Scientist: The target is an excisionase from Pseudomonadota, possibly just one domain of it: MKNDYSIKNEVPAQSTLLSTRYVRLKLFSELTGYSVKALQRKIEDGIWREGQEYLRGPDGRILVDVLGYDKWVQS

The starting binder is an antibody Fv, numbered sequentially along each chain: VH: QVQLVQSGAEVKKPGSSVKVSCKASGYTFTDYHMHWVRQAPGQGLEWMGWIDPEDGETQYNEKFKGRVTITADKSTSTAYMELSSLRSEDTAVYYCARLNGPEGYWGQGTTVTVSS VL: DIQMTQSPSSLSASVGDRVTITCKASQNIYFFFAWYQQKPGKAPKSLISSADRLQSGVPSRFSGSGSGTDFTLTISSLQPEDFATYFCQQFGSSSLTFGQGTKVEIK

Predicted complex (target, then binder):
Amino acid sequence: MKNDYSIKNEVPAQSTLLSTRYVRLKLFSELTGYSVKALQRKIEDGIWREGQEYLRGPDGRILVDVLGYDKWVQS
Amino acid sequence: QVQLVQSGAEVKKPGSSVKVSCKASGYTFTDYHMHWVRQAPGQGLEWMGWIDPEDGETQYNEKFKGRVTITADKSTSTAYMELSSLRSEDTAVYYCARLNGPEGYWGQGTTVTVSS
Amino acid sequence: DIQMTQSPSSLSASVGDRVTITCKASQNIYFFFAWYQQKPGKAPKSLISSADRLQSGVPSRFSGSGSGTDFTLTISSLQPEDFATYFCQQFGSSSLTFGQGTKVEIK
């Protein structure tokens, strides 16, 4: 439902900064230290649910909701 | 319970290499990145890099790029950090760590002393 | 890189005092932030993840707060075993950085 498009510029090549509430699965893996495969299993197994911890973007790719993740960690 | 057990202390000469091991237990080794962090005497913590043990992907702190190699062996649940072309300023305690997720865990540290 | 600035660099306090340590990030890191405790000669110990989530086994006198750029570690009633150096750490980018540390000395 709600989208956040507040960040328009990318960071220098040596590192990738968190720029929005929604982040690609690969970046989220790099930030949190979960392997990409471990994150994919959370989605496949229904541990994470669309609209809660992630969304599918218009291009079909997974976008992790950073705030949804934080809520999930605290639950 | 999660444990990270590192190899023992090393004394090395300048120009040589050191390889430190970190054996993980108590969790699925390939589900998390493994980080390496060092601490020179009297100094703070300095991140060196991480490895994803699932596929071997690494990222290194630019300061160490070209001298550090991080690897992992899935079959033994062991990560390795190799630092080459050692200098006296590489004298430090080297830690493996599982960081940034909901729980963090550190190895006991490996003292590496570089002296002539 | 995201710079992390801790304040103060050191402090002295008595048992029972309330101690506050702050850490400021040079850019917004949301809650991708952690606190660590390190005693002399020991490995760091994780205290708080996600800015305010206590790690299992950490005493409730420790608390964390903040988001974005300003983060605080509070020890509500300092105990003798809390003599240590405290480090903050950001993971709001793919390149990790730590604060320079705050040494807490007990009078």

Where does it sit?

Colleague: Around the target's Gly33–Ser35 loop and the helices flanking it, which the heavy chain covers. The light chain reaches another target helix carrying Val66, Asp70 and Val73. Every structure here is predicted, and each outcome comes from comparing computed interfaces rather than from measurement.

Scientist: The first mutant pairs heavy-chain D31V with light-chain F91I. Asp31, in CDR-H1, shares a backbone hydrogen bond with target Ser35, lies against Ala38 and forms a salt bridge with Arg41. Light-chain Phe91 only grazes target Leu31.

Colleague: The calculation strongly disfavors it, and no reliable pose emerges. Valine cannot pair with the target's arginine, which may matter, but either edit could be responsible.

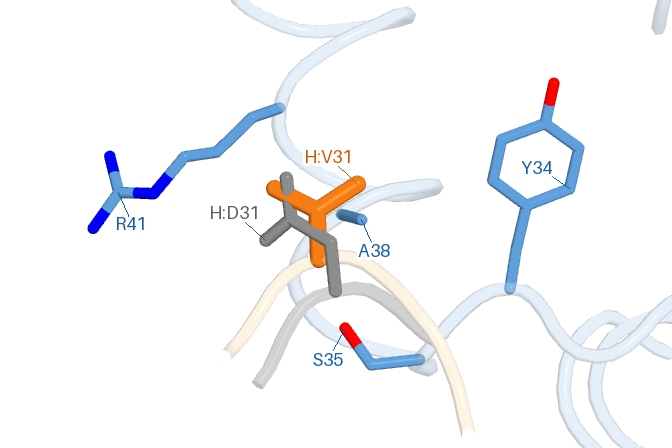
Heavy-chain D31V near target Ser35, Ala38 and Arg41, with the old side chain gray, the new one orange and target residues blue. Each close-up shows one of several predicted models, with close polar atoms joined by dashes; the description keeps to bonds found in a majority of the models.

Scientist: What about heavy-chain N100V with light-chain G92D? Asn100, in CDR-H3, hydrogen-bonds to the backbone of target Leu31 and rests on Thr32. Light-chain Gly92 brushes that same leucine.

Colleague: This is computed to be highly unfavorable, again without a trustworthy pose. Valine's side chain cannot hydrogen-bond, and the aspartate puts charge near a leucine; both are plausible costs.

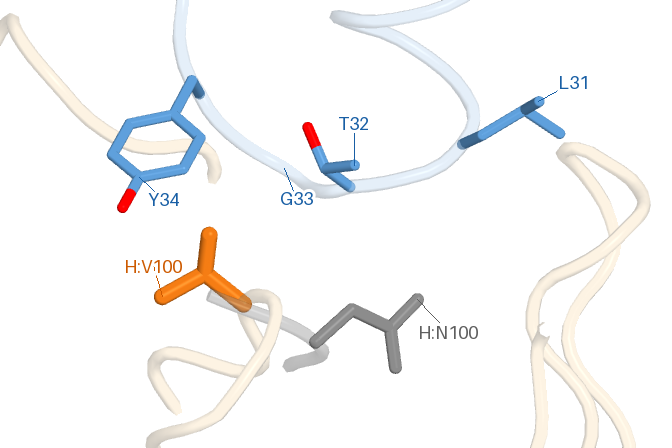
Heavy-chain N100V with target Leu31, Thr32, Gly33 and Tyr34.

Scientist: And light-chain N28Y? Asn28, in CDR-L1, has no consistent target contact.

Colleague: It is computed to be about neutral. Tyrosine finds no lasting partner either, so the starting design remains the incumbent.

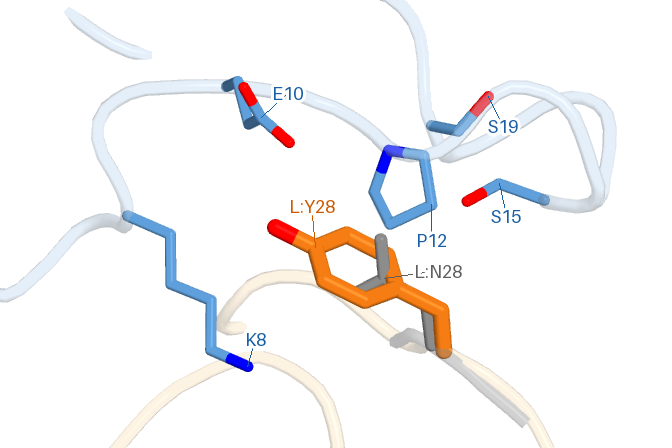
Light-chain N28Y near target Pro12, Ser15 and Ser19, with the old binder overlaid on the new pose.

Scientist: Take heavy-chain N100R with light-chain S50Y and S94N. Asn100 has its bond to target Leu31. Light-chain Ser50 skims target Asp70, while light-chain Ser94 skims target Glu30 and Leu31.

Colleague: The mutant is heavily disfavored by the calculation and cannot be placed with confidence. All the replacements are larger, so crowding is possible, though there are no contacts to check.

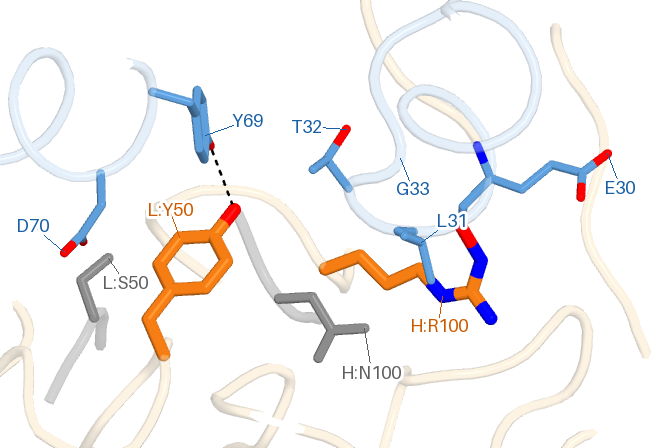
Heavy-chain N100R and light-chain S50Y with target Leu31, Thr32, Tyr69 and Asp70.

Scientist: How about heavy-chain H33Y and E57Q with light-chain F31Y? His33 lies on target Gly33, bonding backbone to backbone. Glu57 pairs with target Lys26 but sits near the like-charged Glu30. Light-chain Phe31 rests on target Val66 and Asp70.

Colleague: They are computed to be unfavorable. Heavy-chain Tyr33 keeps the Gly33 contacts, hydrogen-bonds to target Ser29 and touches Glu30. But heavy-chain Gln57 reduces the salt bridge to a hydrogen bond, light-chain Tyr31 loses target Asp70, and heavy-chain Asp52 leaves target Ser35. Those losses seem to outweigh the gains.

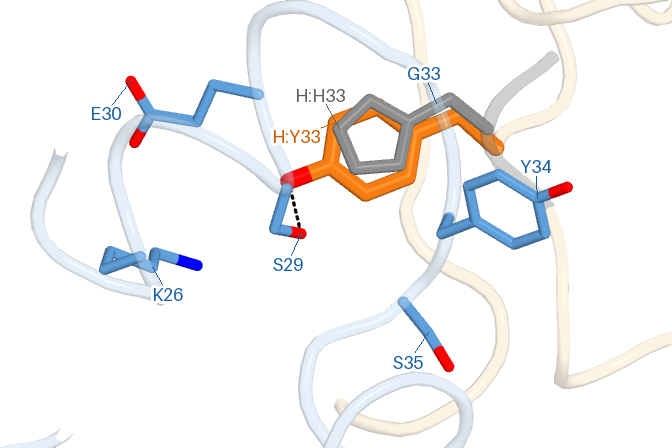
Heavy-chain H33Y with target Ser29, Glu30 and Gly33.

Scientist: Next is heavy-chain P102F with light-chain F31R and S93T. Pro102 sits against target Tyr34 and Val73, Phe31 against target Val66 and Asp70, and Ser93 just reaches target Leu31.

Colleague: It is disfavored by a wide margin in the calculation, with no dependable pose. Arginine might suit the target's Asp70, but it replaces a ring covering Val66. The edits' effects cannot be separated.

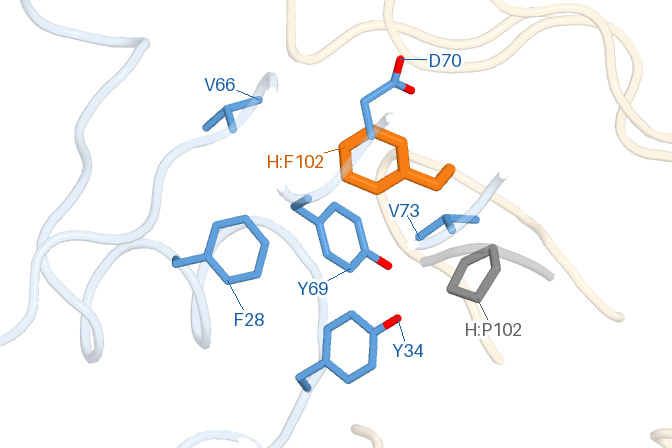
Heavy-chain P102F with target Tyr34, Tyr69 and Val73.

Scientist: What does light-chain S93K do alone, given that serine's faint contact with target Leu31?

Colleague: The calculation disfavors it. Lysine merely grazes target Leu27, and heavy-chain Asn100 loses its bond to the target backbone. A long, charged side chain beside leucines may unsettle the neighboring loop.

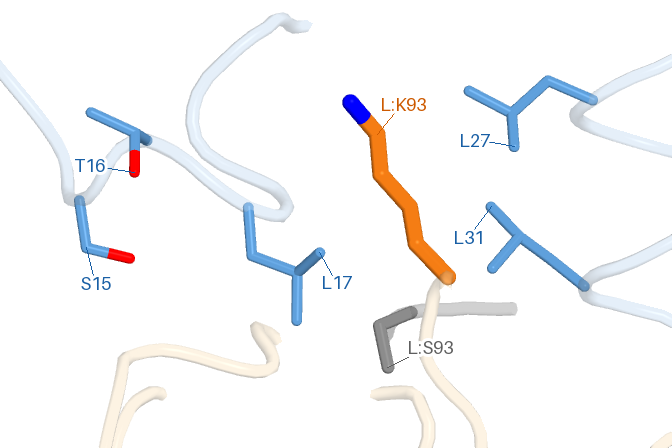
Light-chain S93K with target Leu17, Leu27 and Leu31.

Scientist: Consider heavy-chain N100H, G101N and P102I, all in CDR-H3. Asn100 contacts target Leu31 and Thr32, Gly101 bonds backbone to backbone with Thr32, and Pro102 touches target Tyr34 and Val73.

Colleague: This mutant is strongly favored by the calculation and becomes the incumbent. The pose shifts. Heavy-chain His100 hydrogen-bonds to the backbone of target Thr32 and lies along Thr32, Gly33 and Tyr34. Heavy-chain Asn101 keeps the backbone bond, adds packing on target Thr32 and Tyr69, and hydrogen-bonds to that tyrosine. Heavy-chain Ile102 retains target Val73.

Light-chain Phe31 also gains target Tyr69, and heavy-chain Glu57 escapes the like charge of target Glu30. The loop probably fills the surface better while satisfying polar groups, but the credit belongs to the set.

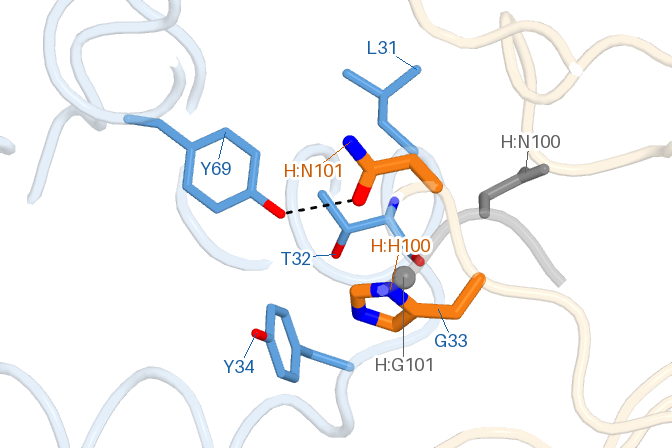
Heavy-chain N100H and G101N with target Thr32, Gly33, Tyr34 and Tyr69.

Scientist: On that incumbent, what about light-chain F32P? Phe32 now covers target Phe28, Leu31 and Val66.

Colleague: It is computed to be unfavorable. Proline keeps only target Leu31. The pose moves, and light-chain Phe31 trades target Tyr69 and Asp70 for Leu31. The large ring is probably needed to span this hydrophobic patch, and proline may also distort the loop.

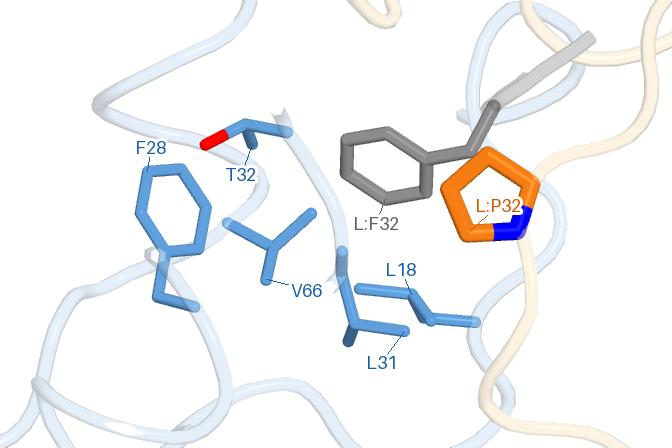
Light-chain F32P with target Phe28, Leu31 and Val66.

Scientist: Light-chain N28Y comes up again, with Asn28 now touching target Leu17.

Colleague: This time the calculation favors it, making a new incumbent. Tyrosine rests against target Ser15. The changed pose may bring that loop within reach of a bigger side chain, so an edit's value can depend on its background.

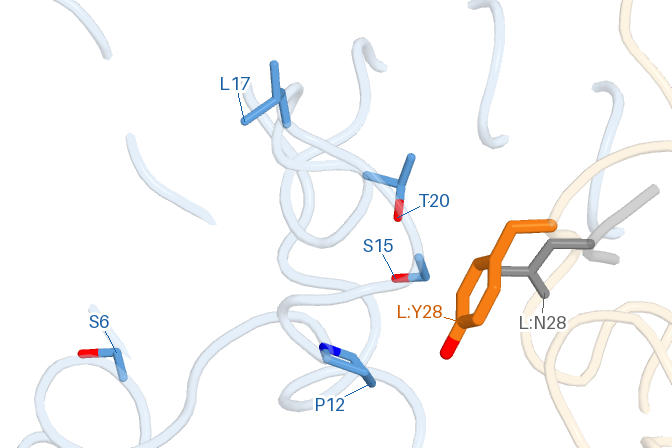
Light-chain N28Y with target Ser15, Leu17 and Thr20.

Scientist: And heavy-chain E54S with G104S? Glu54, in CDR-H2, lies against target Lys37, while Gly104 has no regular contact.

Colleague: The pair is computed to be favorable and is carried forward. Ser54 still touches the lysine, Ser104 has no steady partner, and heavy-chain Asp31 gains a further backbone hydrogen bond to target Ser35. The glutamate had no salt bridge to lose, but the contacts explain little of the gain.

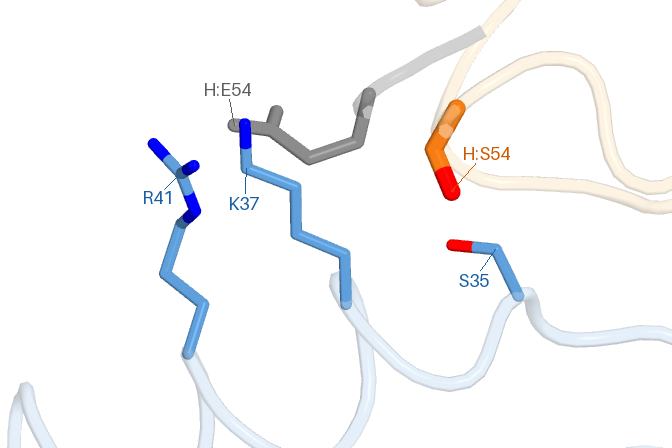
Heavy-chain E54S with target Ser35, Lys37 and Arg41.

Scientist: Now heavy-chain Y32S, D52R and H100D. Tyr32 leans on target Tyr34. Asp52 touches target Ser35 and hydrogen-bonds to the Val36 backbone. His100 lines the target from Thr32 to Tyr34.

Colleague: They are computed to be very unfavorable, leaving no credible pose. Both rings against target Tyr34 disappear, and arginine cannot accept a hydrogen bond as aspartate does. Any of these could contribute.

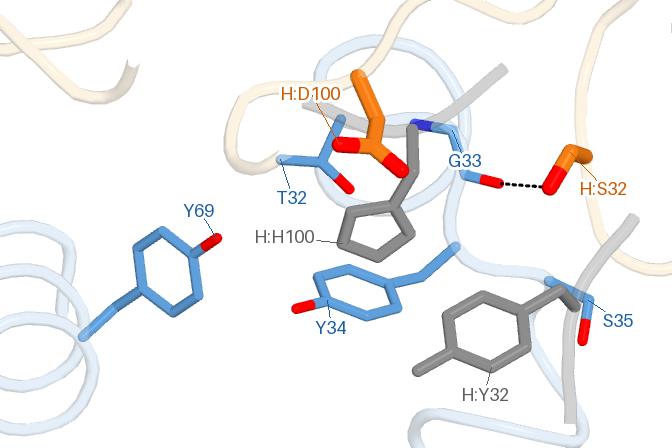
Heavy-chain H100D and Y32S with target Thr32, Tyr34 and Ser35.

Scientist: What of heavy-chain D31N and N101A with light-chain F31V? Asp31 contacts target Ser35 and Ala38, Asn101 holds target Thr32 and Tyr69, and Phe31 spans target Lys2, Val66, Tyr69 and Asp70.

Colleague: The mutant is disfavored by the calculation. Heavy-chain Asn31 keeps most contacts and hydrogen-bonds to target Arg41, and light-chain Tyr30 bonds to target Asp70. However, heavy-chain Ala101 loses target Tyr69, and light-chain Val31 holds nothing steadily. Heavy-chain His33 and light-chain Ser94 also let go of target Glu30. Uncovering Tyr69 is a likely cost.

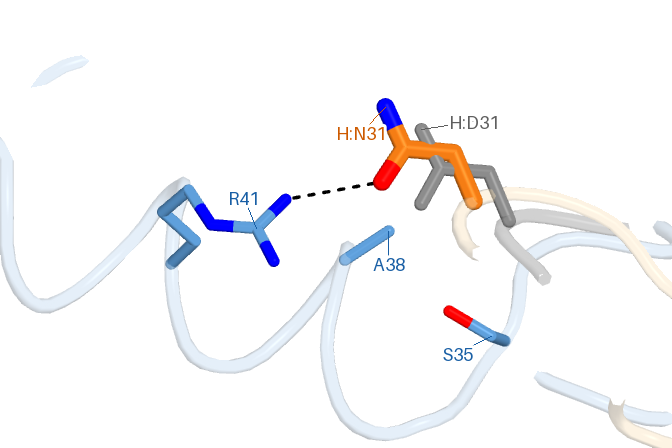
Heavy-chain D31N with target Ser35, Ala38 and Arg41.

Scientist: Suppose heavy-chain H100Y comes with light-chain F31L. His100 bonds to the backbone of target Thr32, and Phe31 covers the target surface around Tyr69.

Colleague: The calculation disfavors that sharply. Heavy-chain Tyr100 hydrogen-bonds to target Tyr34 and Tyr69 but gives up the backbone bond and Gly33. Light-chain Leu31 only brushes target Asp70. Light-chain Tyr30 gains a bond to Asp70, while light-chain Ser94 loses its bond to target Glu30. The new hydrogen bonds apparently cannot replace the close fit.

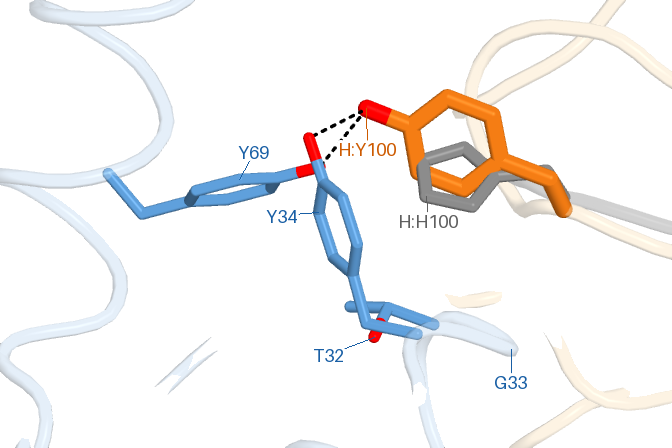
Heavy-chain H100Y with target Thr32, Gly33, Tyr34 and Tyr69.

Scientist: And heavy-chain H100Q with light-chain Y28P? His100 has the same contacts, while Tyr28 now only skims target Asn3 and Leu18.

Colleague: This is computed to be markedly unfavorable. Glutamine merely rests on target Thr32, and proline has no stable contact. Heavy-chain Asn101 also loses Thr32, and heavy-chain Asp52 its bond to target Val36. Histidine may help position its neighbors, though the proline could share the blame.

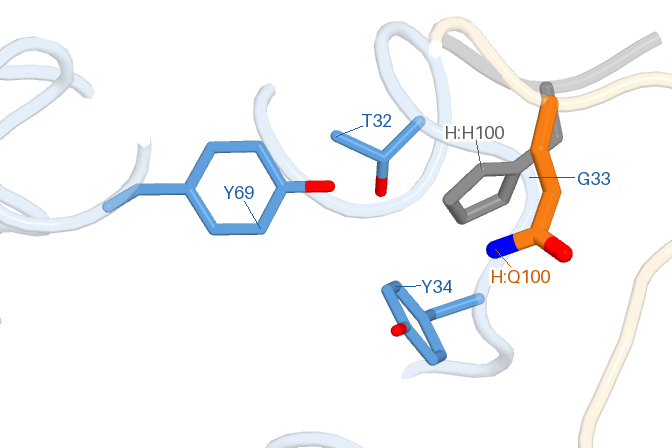
Heavy-chain H100Q with target Thr32, Gly33 and Tyr34.

Scientist: How does heavy-chain H100N fare with light-chain Y28N and Y30I? His100 and Tyr28 start as before, and Tyr30 lies across target Leu18, Val66 and Leu67.

Colleague: It is strongly disfavored by the calculation. Heavy-chain Asn100 keeps the bond to target Thr32 but loses the packing. Light-chain Asn28 grazes target Thr16, and light-chain Ile30 leaves the hydrophobic patch for target Thr20. Heavy-chain Ile102 picks up target Tyr34, but heavy-chain Glu57 approaches target Glu30 again and several other contacts lapse. Losing the rings' coverage probably hurts.

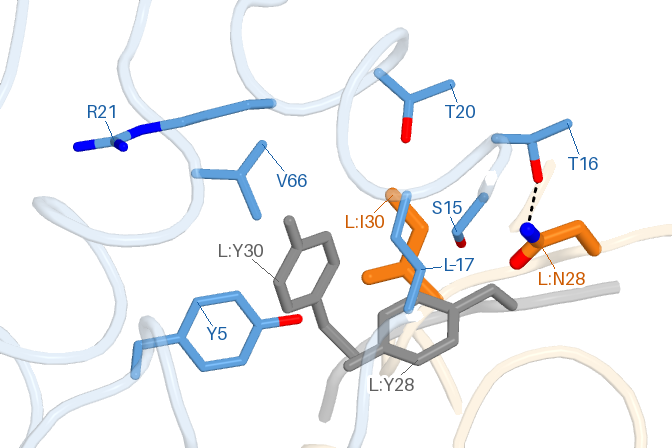
Light-chain Y30I and Y28N with target Thr16, Thr20 and Val66.

Scientist: Which design comes out best overall?

Colleague: The incumbent with heavy-chain E54S, N100H, G101N, P102I and G104S plus light-chain N28Y. The calculation favors it greatly over the start, and its predicted interface is confident: VH: QVQLVQSGAEVKKPGSSVKVSCKASGYTFTDYHMHWVRQAPGQGLEWMGWIDPSDGETQYNEKFKGRVTITADKSTSTAYMELSSLRSEDTAVYYCARLHNIESYWGQGTTVTVSS VL: DIQMTQSPSSLSASVGDRVTITCKASQYIYFFFAWYQQKPGKAPKSLISSADRLQSGVPSRFSGSGSGTDFTLTISSLQPEDFATYFCQQFGSSSLTFGQGTKVEIK

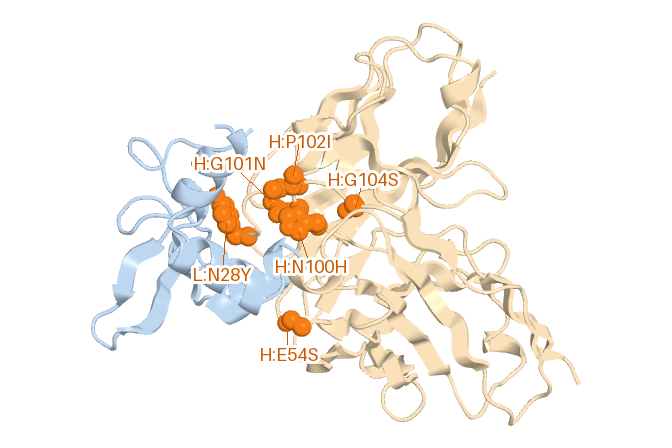
The final complex, with the target pale blue, the binder pale orange and side chains differing from the start as orange spheres.

Scientist: So what does this target want?

Colleague: The predictions favor close hydrogen bonding along its Thr32–Ser35 stretch, served by heavy-chain Asp31, His33, His100 and Asn101. At heavy-chain 100 they prefer a compact ring that both packs and bonds to the backbone, and at 101 a polar side chain reaching target Tyr69, although neither is tested alone. The best design also keeps heavy-chain Ile102 on target Val73, and acids at heavy-chain 52 and 57 for the target's Val36 backbone and Lys26.

They also favor aromatics at light-chain 30, 31 and 32 over the target's Leu18, Phe28, Leu31, Val66 and Tyr69, with the clearest evidence at 32. Tyrosine at light-chain 28 helps only after CDR-H3 changes. The calculations advise against shrinking those rings, putting lysine at light-chain 93, or replacing heavy-chain His100, even when the replacement offers new hydrogen bonds.